Side-chain swaps in a minibinder against a gammaproteobacterial phosphoesterase

The target was a phosphoesterase from Gammaproteobacteria, possibly a single domain of the protein.

Target sequence: MKTVNSISIISDTHGCINSNIVPYLKNTDMIIHAGDVMSTKIINDLKNYCNNVYVVAGNNDIPEFFNTNEDKNIISKLNKLERIKIGSNIITVTHGDTFGSQPSHDDLRKTFPDSKLIIYGHTHRQVCDQDYEPWVLNPGASGFTRNTDGGSCFMQIIINDKNIWTIKPYCFI

Starting binder sequence: GPSLNEAIDLFFEWFKEKFGEEALSYKRAPKNKVEKAFLEFLKDSGLEGDYTDEDKNIIVKESMVVIHENL

Predicted complex (target, then binder):
Amino acid sequence: MKTVNSISIISDTHGCINSNIVPYLKNTDMIIHAGDVMSTKIINDLKNYCNNVYVVAGNNDIPEFFNTNEDKNIISKLNKLERIKIGSNIITVTHGDTFGSQPSHDDLRKTFPDSKLIIYGHTHRQVCDQDYEPWVLNPGASGFTRNTDGGSCFMQIIINDKNIWTIKPYCFI
Amino acid sequence: GPSLNEAIDLFFEWFKEKFGEEALSYKRAPKNKVEKAFLEFLKDSGLEGDYTDEDKNIIVKESMVVIHENL
Repeated sequence: MKTVNSISIISDTHGCINSNIVPYLKNTDMIIHAGDVMSTKIINDLKNYCNNVYVVAGNNDIPEFFNTNEDKNIISKLNKLERIKIGSNIITVTHGDTFGSQPSHDDLRKTFPDSKLIIYGHTHRQVCDQDYEPWVLNPGASGFTRNTDGGSCFMQIIINDKNIWTIKPYCFI
Repeated sequence: GPSLNEAIDLFFEWFKEKFGEEALSYKRAPKNKVEKAFLEFLKDSGLEGDYTDEDKNIIVKESMVVIHENL
């Protein structure tokens, strides 16, 4: 089993990945997409970049948006929740739309208390909340973004040989 | 021409006025229906030459989200 030392986290691509993010996705042990993918091409591209890819469905990942039955089928099979085990640690991934327009970190922590960290999307706002465990992360929007001066954003998790997890946020204007 | 953000906002206002109550039928409309409406918007607004194919795709995808979430 390949050791996971780097995890790249994207979200809310809405049909395209910002080109500045792609090099990081090609050089990582795992990719997590926290939802609102809105393109089967993105799913295929991620699987070409990395052998270890997790994608949750966002509130805009609905089959009706797609023209072909093949695409509808791919989108309909996305899980709304992923729980990823790395060693003894669990990463929980949810788009977060079911927690409201501005998901409460307390509600997320109460819902998934056995996680090392919880990743959500939906708000298009980059969040790194390590004040309590589980940690709560949002990579921000990783495609085009309407409402941020920070541009398109993503996150990496780096896990060193001592099992120390470091969160690295990135934004491209 | 208008920025991508401005185009998304202008298209949504034009879309609501153009379709009236029929706008609700677009809440879950596939990309090709929204794209057809967007191309009509560009023609009606004199903006047909203002955007690359990549920009048009971005505007249409974001507009699908705006329509789905605000109608």

None of these binders was made or assayed, and all structures and effects on binding are computed predictions.

Candidate 1. K61R replaced Lys61 in binder helix 4, which hydrogen-bonded to the backbone of target Met38. The predicted outcome for engagement of the target was an improvement. Arg61 rested against target Gly15, and binder Asn5 gained hydrogen bonding to target Arg146. The larger side chain may have covered the target loop at Gly15 more fully. This candidate replaced the starting design as the reference.

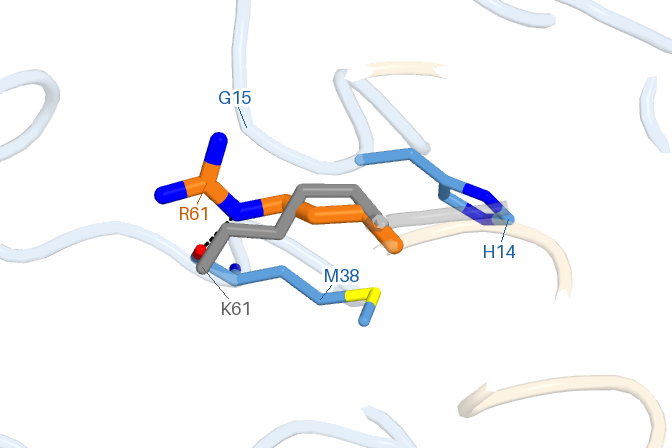
K61R beside target His14, Gly15 and Met38, with the old side chain in gray, the new one in orange and target residues in blue. In every panel, a dashed line is a polar contact in that particular model; the description keeps to bonds found in a majority of the models.

Candidate 2. A29F changed a binder loop alanine that only grazed target Glu64 and Phe65. In this variant, the modelled interaction was greatly weakened. Phe29 made only marginal contact with Phe65. Nearby, binder Lys31 moved its backbone hydrogen bond from target Phe65 to Glu64, and binder Asn32 lost contact with target Asn67, although binder Glu35 gained a hydrogen bond there. The ring probably disturbed the adjoining backbone while adding little packing. The reference was retained.

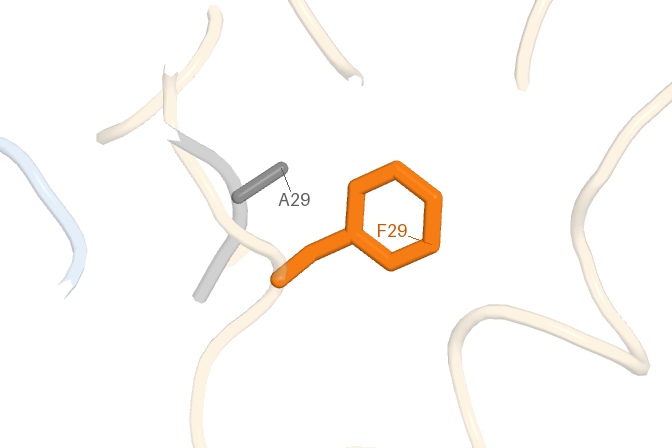
A29F, with no target residue near enough to be drawn.

Candidate 3. A29H placed a more polar ring at the same loop position, at the edge of target Glu64 and Phe65. With this swap, predicted affinity fell sharply. His29 stayed peripheral, binder Lys31 switched backbone partners as before, and binder Asn32 again left target Asn67. Binder His68 also lost its hydrogen bond to target Asn60. The similar response to both rings suggested that bulk mattered more than polarity, and Ala29 was kept.

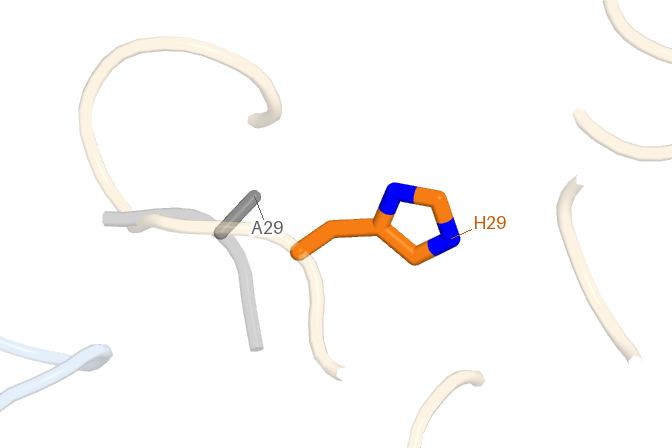
A29H, with no target residue within drawing range.

Candidate 4. I8Q altered Ile8 in binder helix 1, which lay against target Arg146. The computed outcome was a large loss, and the variant could not be placed reliably on the target. Its contacts were therefore unknown, but a polar amide would plausibly be a poor substitute for a hydrophobic group beside the aliphatic stem of arginine. The swap was discarded.

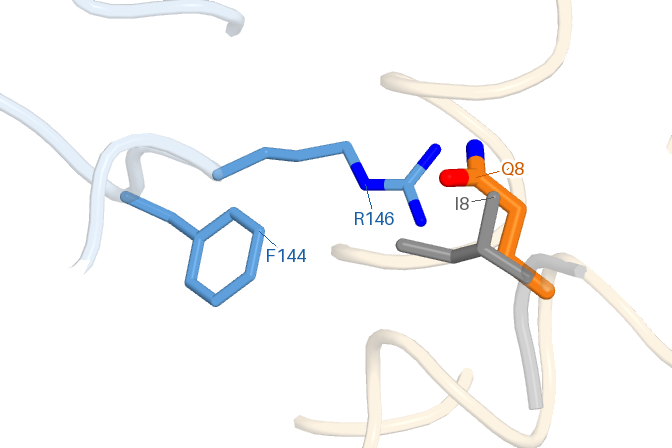
I8Q near target Phe144 and Arg146, with the variant overlaid on the earlier design's binding position.

Candidate 5. N5D put a negative charge in binder helix 1, where Asn5 hydrogen-bonded to target Arg146. The predicted interaction was much weaker in this variant. Asp5 contacted Arg146 and formed a salt bridge with it, but the earlier hydrogen bonding was gone. Aspartate lacks the donor group of asparagine, and binder Asp9 already paired with this arginine, so the added charge may have offered little in return. Asn5 remained.

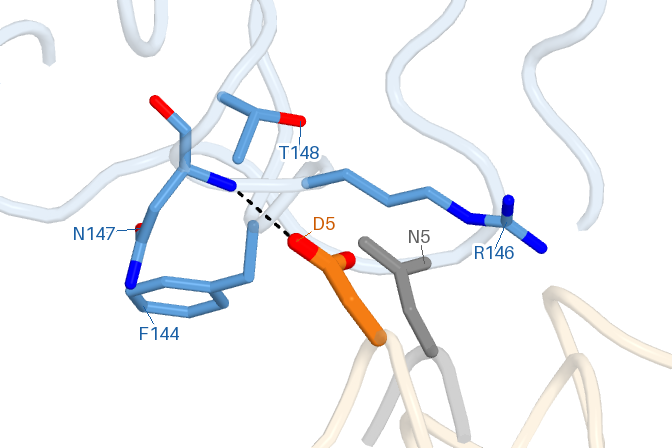
N5D with target Phe144, Arg146, Asn147 and Thr148.

Candidate 6. V65I enlarged Val65 in binder helix 4, which sat against target His14, Met38 and Asn60. With this swap, predicted affinity climbed. Ile65 kept the same partners, binder Arg61 gained contact with Met38, and the backbones of binder Lys31 and Asn32 hydrogen-bonded to target Asn67. In exchange, binder Arg28 left target Ile62, and binder His68 and Glu69 lost hydrogen bonds to target Asn60 and Asn59, respectively. The extra carbon probably filled the site better. This candidate, carrying K61R+V65I, became the reference.

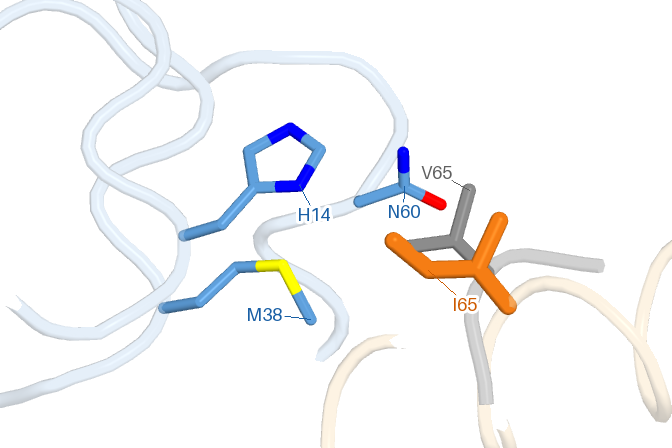
V65I among target His14, Met38 and Asn60.

Candidate 7. D55E lengthened an acidic residue in binder helix 4 that had no persistent contact with the target. The predicted outcome for engagement was essentially no change. Glu55 also stayed clear of the target, consistent with a neutral swap that conserved charge outside the interface. The reference was unchanged.

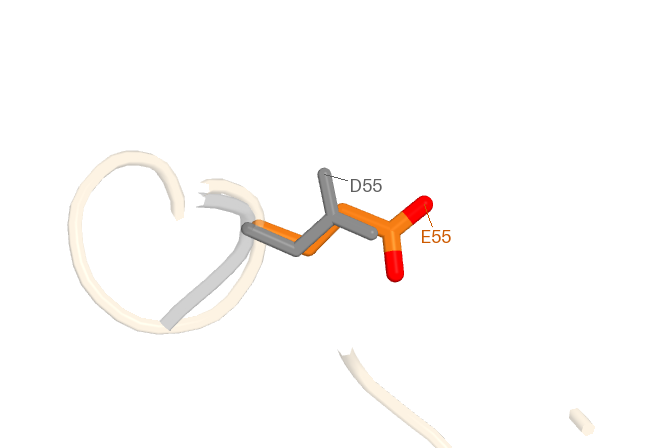
D55E, with no target residue close enough to appear.

Candidate 8. L4F+H68R changed binder Leu4 in helix 1, which touched target Phe144, and binder His68 in helix 4, which touched target Ile62 and Phe65. In the double variant, the modelled interaction was weakened. Phe4 still met Phe144, while Arg68 kept Phe65, gave up Ile62 and hydrogen-bonded to target Asn60. Either larger side chain might have fitted less well, but their effects could not be separated. Neither was carried forward.

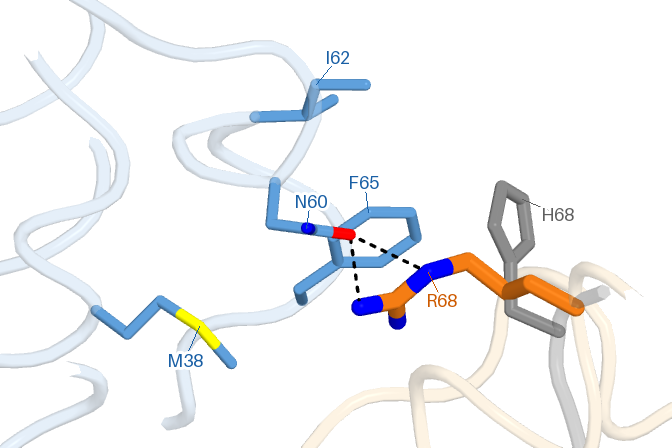
H68R with target Met38, Asn60, Ile62 and Phe65.

Candidate 9. I59L moved the side-chain branch of Ile59, a residue of binder helix 4 with no lasting target contact. Predicted affinity slipped. Leu59 likewise made no such contact, but the backbone of binder Lys31 lost its hydrogen bond to target Asn67. Direct contacts did not explain the result, which may have reflected altered packing within the binder. Ile59 was retained.

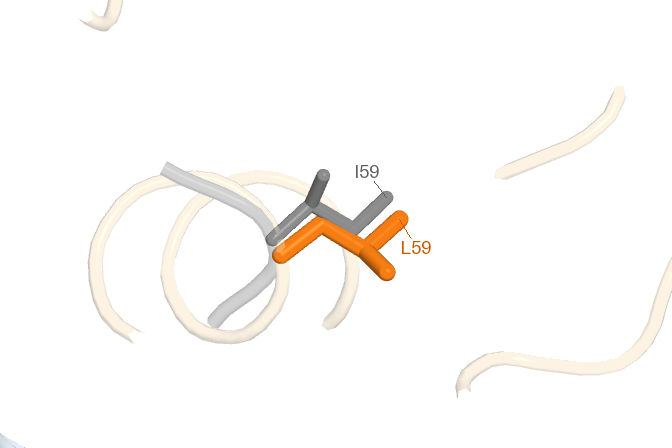
I59L, with no target residue near enough to be shown.

Candidate 10. N32F+R61I put hydrophobic residues at two binder positions. Asn32 in helix 3 had touched target Asn67 and made a backbone hydrogen bond to it. Arg61 had contacted target Gly15 and Met38 and hydrogen-bonded to the Met38 backbone. The computed outcome was a large loss. The binder shifted on the target, leaving Phe32 without a stable partner and bringing Ile61 against target Phe99 and Thr111. Binder Asn5 lost a hydrogen bond to target Arg146, and binder Ile8 lost contact with it. Either swap could have removed an anchor, and both were dropped.

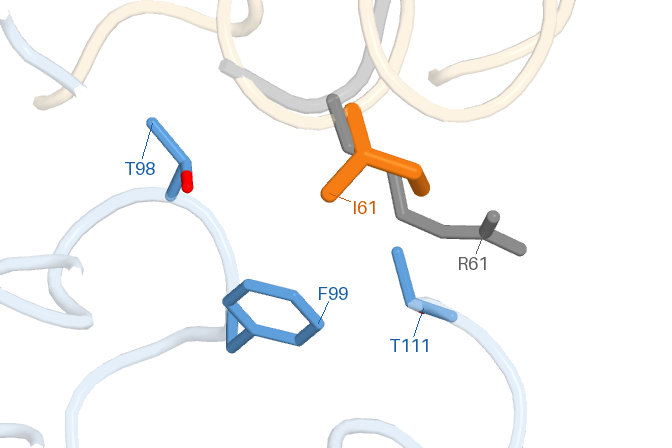
R61I near target Thr98, Phe99 and Thr111, with the old binder overlaid on the new binding position.

Candidate 11. L4W introduced a bulky indole where binder Leu4 met target Phe144. The predicted interaction was greatly weakened. Trp4 lay against target Thr145 and Arg146 instead. Binder Glu62 also traded Phe144 for Arg146, and binder Arg61 lost its packing against target Met38. Tryptophan was probably too large for the space beside Phe144, and the reference kept leucine.

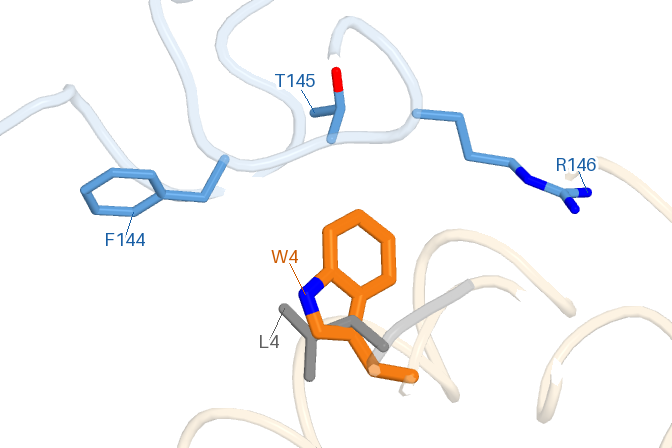
L4W with target Phe144, Thr145 and Arg146.

Candidate 12. E54A shortened Glu54 in binder helix 4, which only brushed target Cys16. With this swap, modelled affinity declined. Ala54 had no consistent contact with the target. So marginal a lost contact did not clearly account for the decline, and Glu54 was kept.

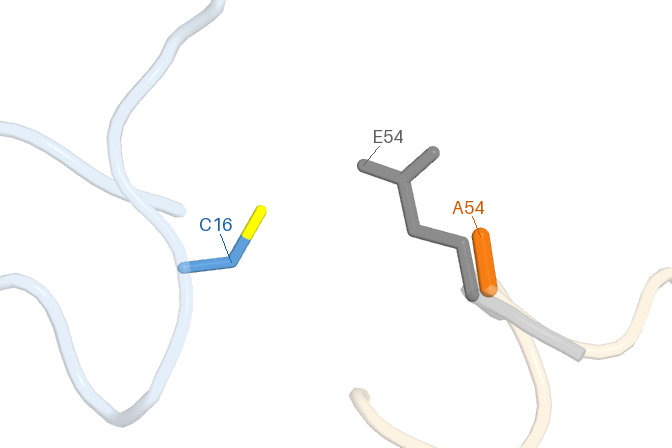
E54A near target Cys16.

Candidate 13. R28K+R61K exchanged two binder arginines for lysines. Arg28, in a loop, had formed a salt bridge with target Glu64, and Arg61 had covered target Gly15 and Met38. The predicted outcome for engagement was a large loss. Lys28 touched target Ile62 and Glu64 without the salt bridge. Lys61 kept Gly15 and the hydrogen bond to the Met38 backbone but no longer packed against Met38, and binder Asn5 lost its backbone hydrogen bond to target Arg146. Candidate 1 had already favored arginine over lysine at position 61, whereas R28K was never examined alone. Positive charge by itself appeared insufficient, and the pair was discarded.

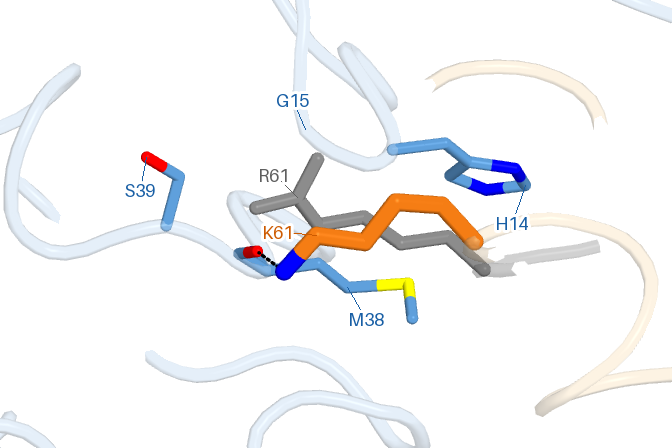
R61K with target His14, Gly15, Met38 and Ser39.

Candidate 14. N32Q lengthened binder Asn32, which rested on target Asn67 and bonded to it through the backbone. In this variant, the computed interaction was far weaker. Gln32 kept the hydrogen bond but lost the packing, and binder Asn5 lost its backbone hydrogen bond to target Arg146. The shorter amide may have fitted Asn67 better, although the local change seemed small for so large an effect. The reference stood.

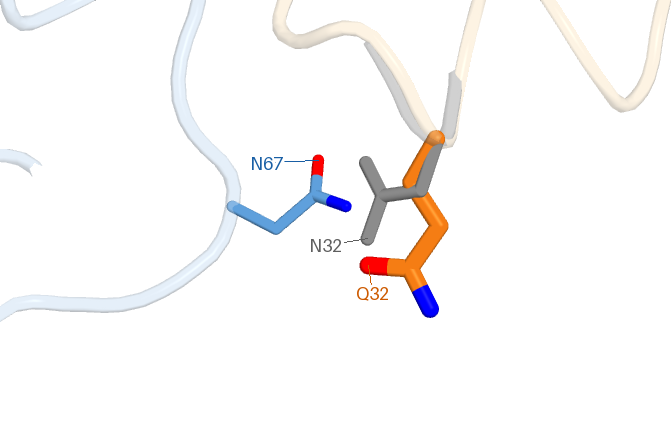
N32Q beside target Asn67.

Candidate 15. L39N+R61Y changed binder Leu39 in helix 3, which had no regular target contact, and binder Arg61, which lay on target Gly15 and Met38 and bonded to the Met38 backbone. With these swaps, predicted affinity rose. Asn39 remained off the interface. Tyr61 lacked the hydrogen bond but spanned target His14, Gly15 and Met38. Binder Ile58 gained contact with target Cys16, while binder His68 left target Ile62. A broad, flat side chain may suit this surface, in keeping with the earlier advantage of arginine over lysine, but neither swap was isolated. Both were adopted.

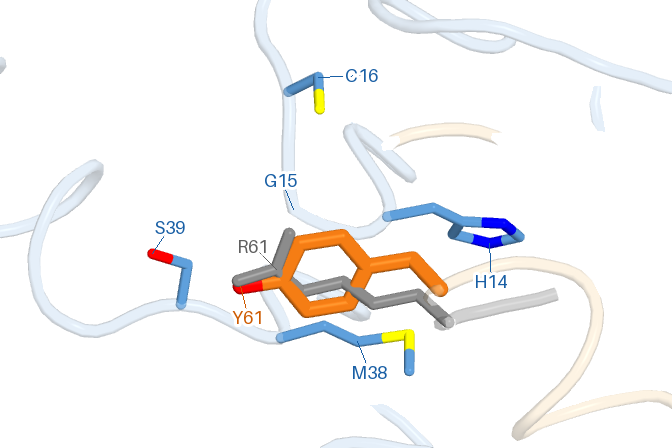
R61Y with target His14, Gly15, Cys16, Met38 and Ser39.

Candidate 15 was the best design overall and differed from the start by L39N+K61Y+V65I. It was predicted to bind far better than the starting design, and its interface was modelled with confidence.

Final binder sequence: GPSLNEAIDLFFEWFKEKFGEEALSYKRAPKNKVEKAFNEFLKDSGLEGDYTDEDKNIIVYESMIVIHENL

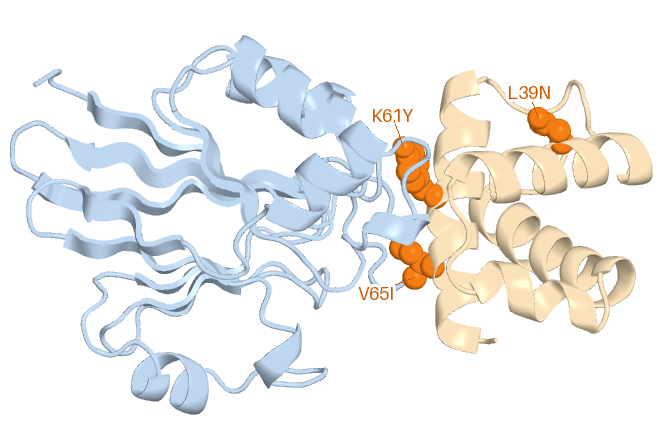
The final complex, with the target in pale blue, the binder in pale orange and side chains that differ from the start as orange spheres.

The predictions favored a binder that engaged three regions of this target. Around target His14, Gly15, Met38 and Asn60, they favored isoleucine at binder position 65 and a broad side chain at 61, with tyrosine accompanied by Asn39 faring best. Binder Glu62 hydrogen-bonded to His14, and binder Ile58 bridged target Cys16 and Phe144, though neither was varied.

At target Phe144 and Arg146, the preferred binder residues were aliphatic at positions 4 and 8 and a neutral amide at 5, with Asp9 supplying the salt bridge. Along target Glu64 to Asn67, the best design used binder Arg28 for a salt bridge, the backbones of Lys31 and Asn32 for hydrogen bonds, and Met64 and His68 to cover target Phe65.

The predictions disfavored rings at binder position 29, tryptophan at 4, aspartate at 5 and glutamine at 8 or 32. They also argued against changing binder Glu54 to alanine or Ile59 to leucine, despite little or no target contact at those positions. A new salt bridge or hydrogen bond did not ensure a predicted gain, and the improved candidates shared fuller packing by helix 4 against target His14, Gly15 or Met38.